Side-chain changes in a minibinder against a Corynebacterium Wbl protein

The target is a 4Fe-4S Wbl-type domain-containing protein from Corynebacterium. Its site combines nonpolar residues with many acidic side chains and a few basic ones.

Target sequence: MKANSTTPAPAHTWITDAACIEDDPRDYDVDAPFLRALSEKQLDSTYAWQRITNLKCTACPVAHLCAVDALHHKDIEVFRGGLPMFSRHSRGPSLRRIIEPLLHRVAAGESVEELQTIAFGALLRYVSK

Starting binder, a helical design of 90 residues: SEEAARALAGLEAKLEALLREYRELLRRAFEAGDEDRADELVDEFRDEVDRALERFREENPGFDRRLERYYYREEVFRKIRKVKRALKDA

This is the structural model for those sequences.
């Protein structure tokens, strides 16, 4: 089944194939420690990168369906498709403008690992300004 | 099967009731300006959902527990995050 960026497949048809399905979903929060790790004044790029790459999303066989679902539902404060979906509040709109185009590329079936690398670089450039 | 569908509908109804209860509690906490209480309420909500899922597993041991994760993550936690954020930003 081909998914697109605006019409998600019903989640019950694919969610059991997700690499993260057995994990505690709280492990996938875009939480205060991650946000602090990205802060210009206290940037910890090693921790932030490890948070991204240690998720099971990198090799998830349904990451593209996860991304479509996340874009449709406008998720916030959670990692979806391997990428952090920030809040729409405060600095969140700017961070979302960085992430959402990349998440659309996950939804199109591009490599999660490559897009994580691109996303991380873009986030670092943004927070270093 | 019909048994599985009825069990799932029961879980859905319970989770929806929890969400309605905690949406109202969050609304009152933000009206009072008590953001610490709002954070506690989200944690409590998540714990109540965990308990409901534990009960569901016990009552339905043959049910694919991976599907219950769908409601935990995709239907319920998604909604409470958005409710809290919308109330905080208002």
């Amino acid at each position: 089944m081909k998914a697109n960026s605006t019409t998600p497949a019903p989640a019950h048809t694919w969610i059991t194939d997700a690499a993260c399905i057995e994990d505690d979903p709280r492990d996938y929060d875009v939480d205060a420690p991650f946000l602090r790790a990205l802060s210009e004044k206290q940037l910890d790029s090693t921790y932030a990168w490890q948070r991204i790459t240690n998720l099971k999303c990198t090799a998830c066989p349904v990451a593209h369906l996860c991304a479509v679902d996340a874009l449709h539902h406008k998720d916030i404060e959670v990692f979806r498709g391997g990428l952090p979906m920030f809040s729409r509040h405060s600095r969140g709109p700017s961070l979302r403008r960085i992430i959402e185009p990349l998440l659309h590329r996950v939804a199109a079936g591009e490599s999660v690992e490559e897009l994580q690398t691109i996303a991380f670089g873009a986030l670092l450039r943004y927070v270093s300004k | 099967s019909e048994e599985a569908a009825r069990a799932l509908a029961g879980l859905e109804a319970k989770l929806e009731a929890l969400l309605r209860e905690y949406r109202e509690l969050l609304r009152r906490a933000f009206e009072a300006g008590d953001e610490d209480r709002a954070d506690e309420l989200v944690d409590e909500f998540r714990d109540e959902v965990d308990r409901a899922l534990e009960r569901f597993r016990e009552e339905n041991p043959g049910f694919d527990r991976r599907l219950e994760r769908y409601y935990y993550r995709e239907e319920v936690f998604r909604k409470i995050r958005k409710v809290k954020r919308a109330l905080k930003d208002a």

All structures and binding effects here are computed, not measured, and may be mistaken. Each variant is made from the working design, the best so far, and compared with it. Its changes are kept only if it ranks higher.

Variant 1. Binder Arg78, in helix 3, forms salt bridges with target Asp69 and Asp75, hydrogen-bonds to target His73 and lies near target Arg80. What does R78S do? Prediction: It is expected to weaken binding greatly, and the binder is no longer placed reliably. Serine probably lacks both the reach and the charge to engage the two aspartates.

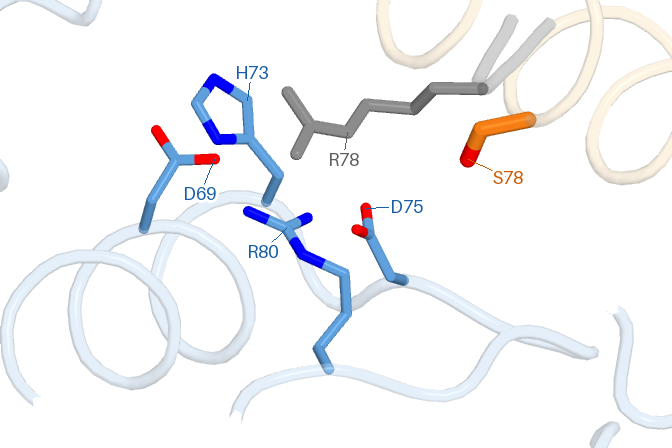
R78S, with the old side chain in gray, the new one in orange, and target Asp69, His73, Asp75 and Arg80 in blue. Throughout, dashed lines are the polar contacts of just the one model drawn; the discussion ignores those that don't recur across predictions.

Variant 2. In binder helix 3, Tyr70 rests against target Ala11 and Ile15, and Tyr72 against target Pro25. How does Y70S+Y72H fare? Prediction: It ranks far lower, with an uncertain binding position. Loss of aromatic surface against nonpolar residues is a plausible cause, though the two effects cannot be separated.

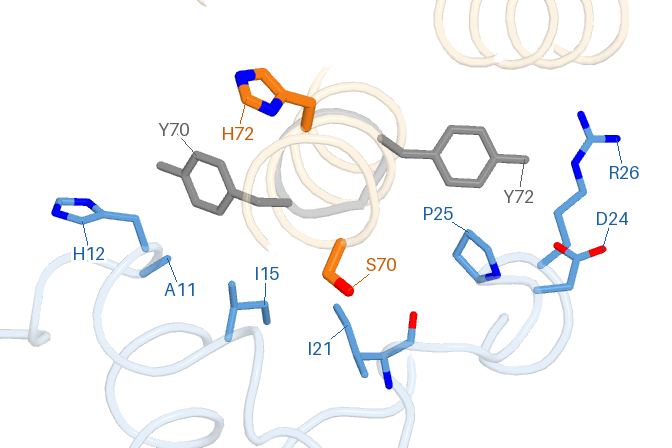
Y70S+Y72H overlaid on the earlier pose, with target residues including Ala11, Ile15 and Pro25.

Variant 3. Binder Leu67, in helix 3, leans on target His12. What follows from L67S? Prediction: This is a much poorer predicted binder, with no dependable arrangement on the target. A small polar side chain presumably cannot supply leucine's hydrophobic contact.

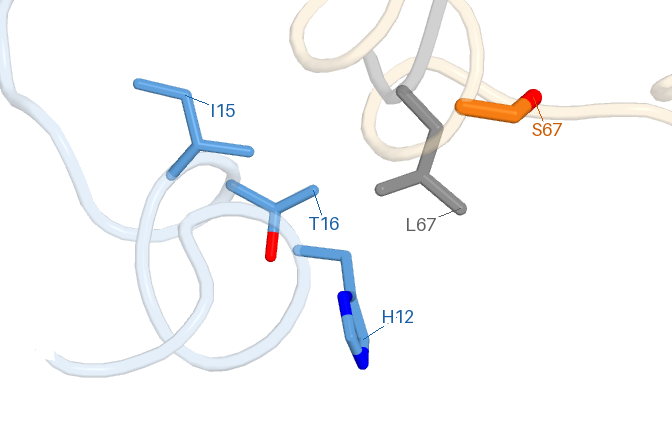
L67S overlaid on the earlier pose, beside target His12, Ile15 and Thr16.

Variant 4. Binder Arg46, in helix 2, pairs with target Asp29 and lies against the like-charged target Arg26. Binder Arg66, in helix 3, touches target Thr16 and Ile21. What is the effect of R46V+R66Y? Prediction: The pair is predicted to be very damaging, and the complex becomes uncertain. Valine cannot keep the salt bridge and tyrosine may fit poorly, so either could be responsible.

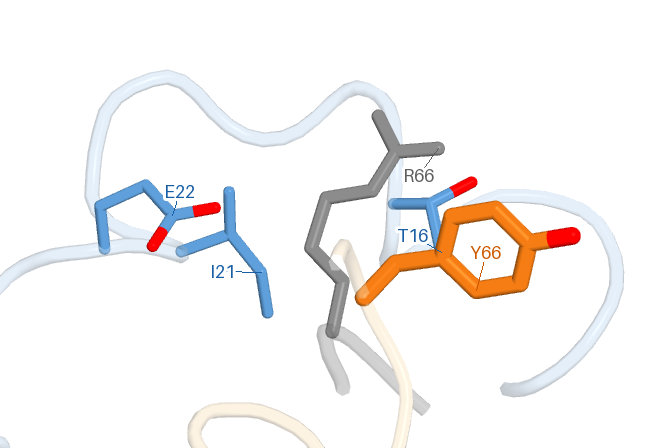
R66Y overlaid on the earlier pose, near target Thr16, Ile21 and Glu22.

Variant 5. Binder Lys84, in helix 3, has no consistent contact with the target. Where does K84H rank? Prediction: It ranks far below the working design and yields no trustworthy placement. The contacts do not explain this.

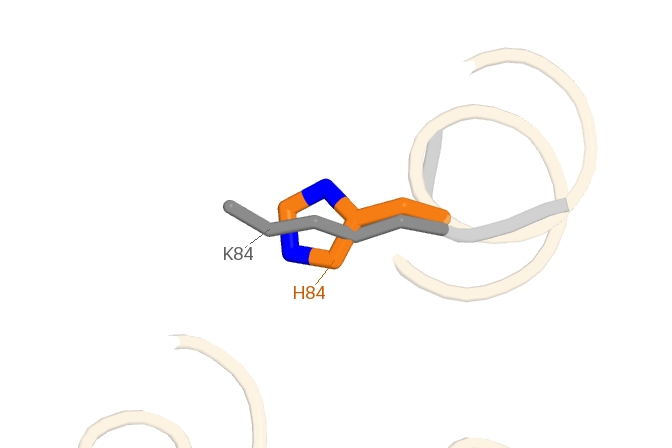
K84H overlaid on the earlier pose, with no target residue close enough to draw.

Variant 6. Binder Tyr70 sits against target Ala11 and Ile15. What happens with Y70H? Prediction: It is expected to strengthen binding and enters the working design. Binder His70 still touches target Ala11 but loses target Ile15. A smaller ring may be easier to accommodate here, although no new contact accounts for the gain.

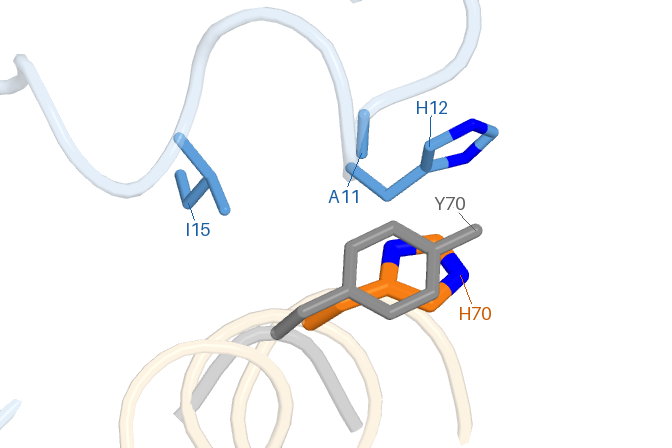
Y70H beside target Ala11, His12 and Ile15.

Variant 7. Binder Arg73, in helix 3, now only grazes target Pro25. How does R73P compare? Prediction: It scores far below the working design, and its position on the target is unresolved. With so little contact to lose, the likelier cause is the backbone: proline lacks the amide hydrogen needed for helical hydrogen bonding.

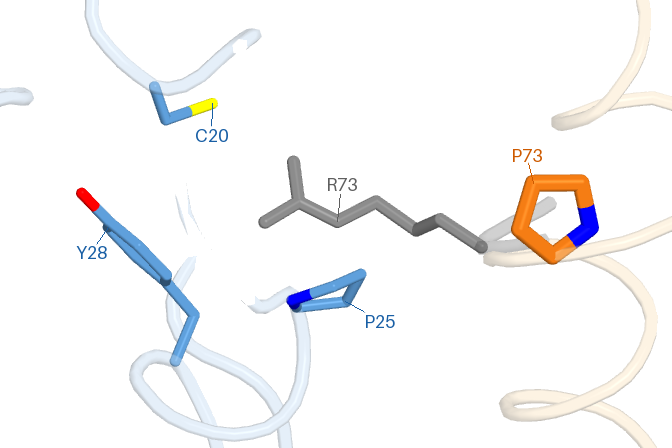
R73P overlaid on the earlier pose, near target Cys20, Pro25 and Tyr28.

Variant 8. Binder Arg57, in helix 2, makes no lasting contact with the target. What does R57L do? Prediction: The variant is a much better predicted binder, and the change is kept. Leu57 also stays off the target, but binder Arg66 gains a salt bridge with target Glu22, and binder Leu67 gains contact with target Ile15 and Thr16. The effect seems indirect, perhaps through how the binder's helices settle together.

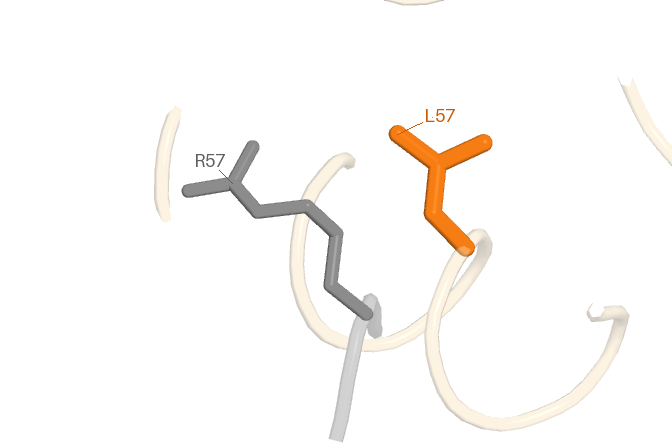
R57L, with no target residue near enough to show.

Variant 9. Binder Asp47, in helix 2, pairs with target Arg26, while binder Arg78 bridges target Asp69 and Asp75. What comes of D47Q+R78N? Prediction: It ranks much lower. Binder Gln47 has no stable partner, and binder Asn78 hydrogen-bonds to target Asp75 without either salt bridge. Binder Arg81 also switches from target Asp75 to Asp29. The lost charge pairs probably matter, though neither change is tested alone.

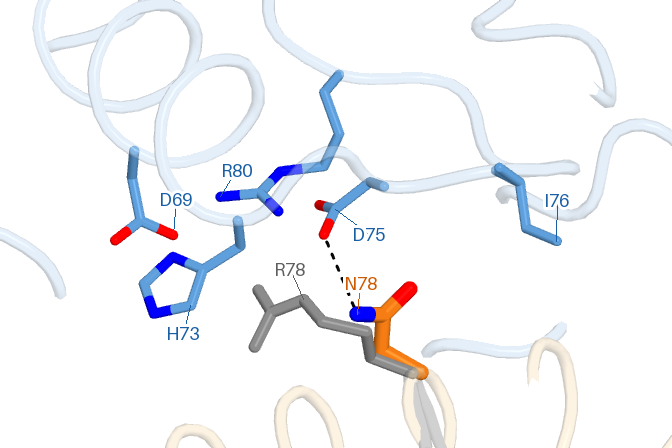
R78N among target Asp69, His73, Asp75, Ile76 and Arg80.

Variant 10. Binder Ser1, in the loop that begins the chain, has no regular target contact. How does S1R fare? Prediction: It is predicted to be tolerated, ranking about the same, and is not kept. Arg1 finds no steady partner either, which may explain the neutral result, although binder Phe77 gains contact with target Arg26.

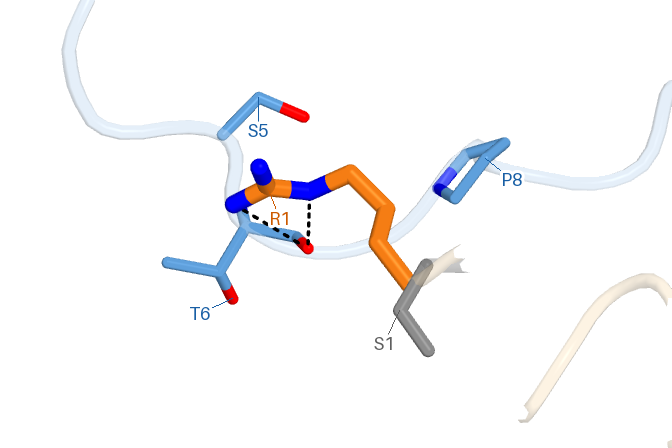
S1R with target Ser5, Thr6 and Pro8.

Variant 11. Binder Asp50, in helix 2, forms a salt bridge with target Arg26. What is the effect of D50P? Prediction: Binding is predicted to weaken sharply. Pro50 does not engage the target, and contacts rearrange elsewhere, with binder Leu67 and Tyr71 both leaving target Ile15. The missing charge and a distorted helix could each contribute.

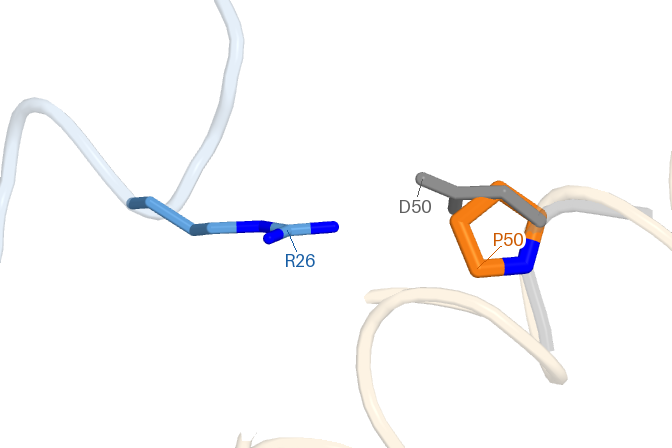
D50P beside target Arg26.

Variant 12. Binder Arg46 touches target Arg26 and pairs with target Asp29, while binder Asp64, in a loop, just brushes target Thr16. Where does R46T+D64L stand? Prediction: It scores far below the working design, with no reliable bound arrangement. As in variant 4, removing the bridge to target Asp29 is a possible cause, but a second change again clouds the reading.

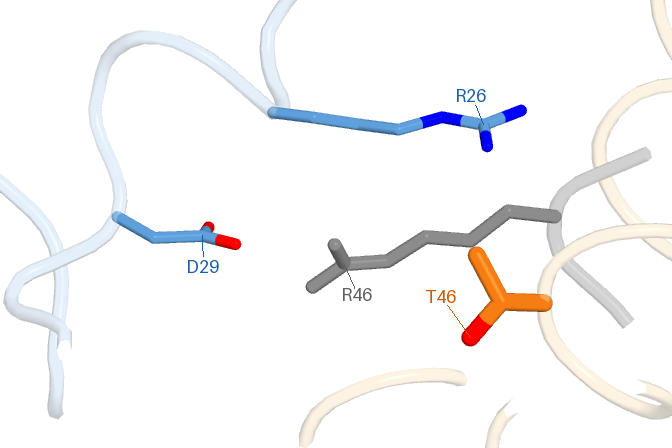
R46T overlaid on the earlier pose, near target Arg26 and Asp29.

Variant 13. Binder Asp50 pairs with target Arg26, and binder Arg78 with target Asp69 and Asp75. What happens with D50L+R78D? Prediction: The combination is predicted to be highly damaging and leaves the binder's placement in doubt. Leucine cannot form a salt bridge, and the new aspartate would likely repel the target's acidic pair. The result fits the other variants at both positions.

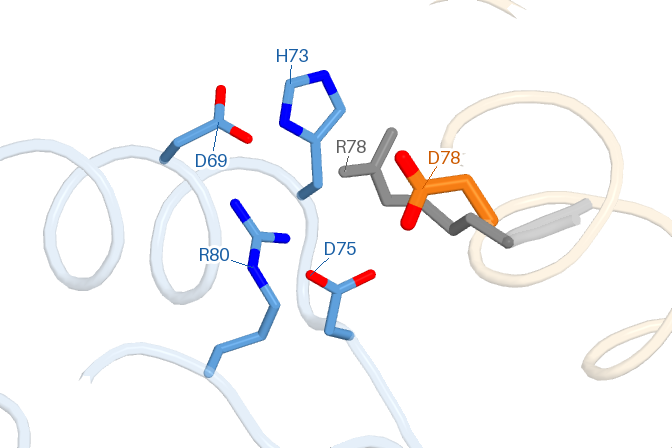
R78D overlaid on the earlier pose, with target Asp69, His73, Asp75 and Arg80.

Variant 14. Binder Arg66, early in helix 3, now lies against target Ile21 and forms a salt bridge with target Glu22. What does R66P do? Prediction: It gives a far poorer predicted binder. The binder shifts, its Pro66 touching target Thr16 and Ile21 while its Leu67 loses target Ile15 and Thr16. New hydrogen bonds from binder Arg69 to the target backbone apparently cannot offset this and the lost bridge.

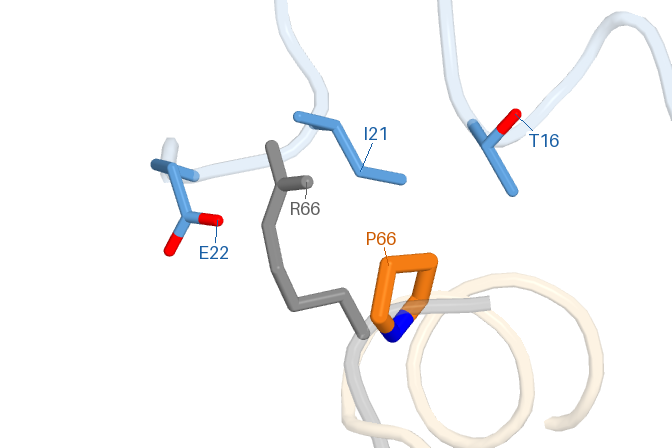
R66P near target Thr16, Ile21 and Glu22.

Variant 15. Binder Asp43, in helix 2, hardly reaches target Arg26, and binder Glu74, in helix 3, makes only glancing contact with target Pro25 and Arg80. How does D43Q+E74R compare? Prediction: The pair is predicted to be advantageous, and both changes are kept. Binder Gln43 hydrogen-bonds to target Arg26. Binder Arg74 forms a salt bridge with target Asp69 and lies against target Ile15 and Arg80, while binder His70 gains a hydrogen bond to the backbone of target Ile21. These gains seem to outweigh the like charges now near target Arg80 and Asp69, but neither change can be credited alone.

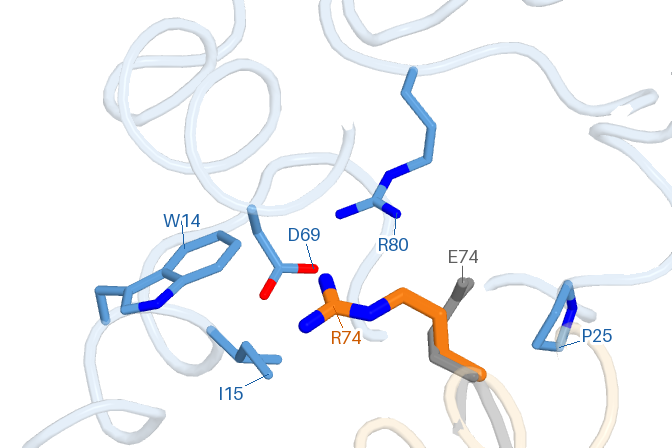
E74R among target Trp14, Ile15, Pro25, Asp69 and Arg80.

Variant 16. In binder helix 3, Leu67 nestles against target His12, Thr13 and Ile15, while Lys79 has no persistent target contact. What follows from L67M+K79M? Prediction: The variant ranks far lower, and no convincing complex emerges. Flexible methionine may fit less well than branched leucine, in keeping with the sensitivity seen in L67S, but K79M could also contribute.

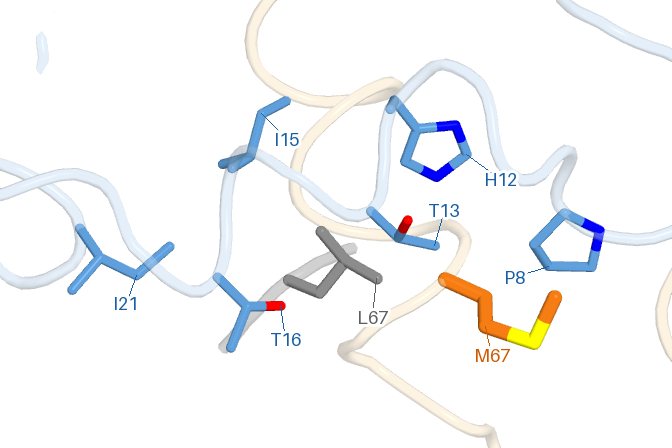
L67M overlaid on the earlier pose, with target residues including His12, Thr13 and Ile15.

The best design overall is variant 15, which carries D43Q+R57L+Y70H+E74R. It ranks far above the start, and its interface is predicted with confidence.

Final sequence: SEEAARALAGLEAKLEALLREYRELLRRAFEAGDEDRADELVQEFRDEVDRALERFLEENPGFDRRLERHYYRREVFRKIRKVKRALKDA

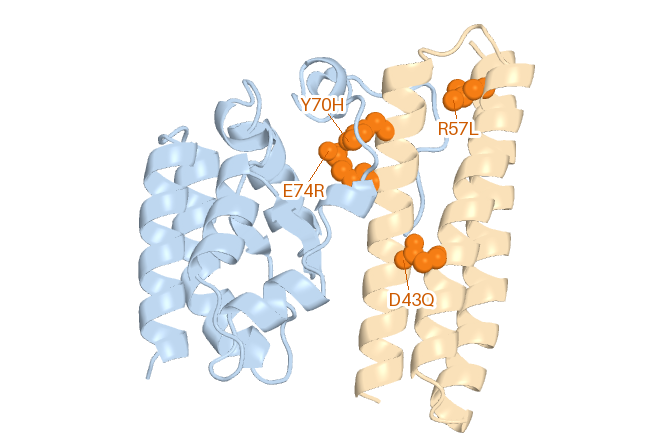
The whole final complex, with the target in pale blue, the binder in pale orange and the side chains that differ from the start as orange spheres.

The predictions favor long, positive side chains on binder helix 3 facing the target's acidic residues. The best-supported are binder Arg78, against target Asp69 and Asp75, and binder Arg66, against target Glu22. Binder Arg74, Arg81 and Arg85 extend the pattern, though none is tested alone. On helix 2, the favored design surrounds target Arg26 with acidic Asp47 and Asp50 and polar Gln43, while binder Arg46 pairs with target Asp29.

Near target Ile15, the predictions prefer leucine at binder position 67 and histidine over tyrosine at 70. Away from the interface, they prefer leucine at binder position 57 and lysine over histidine at 84. They argue against proline at helical positions 50, 66 and 73, a small polar residue at 67, and short neutral or acidic side chains at 78.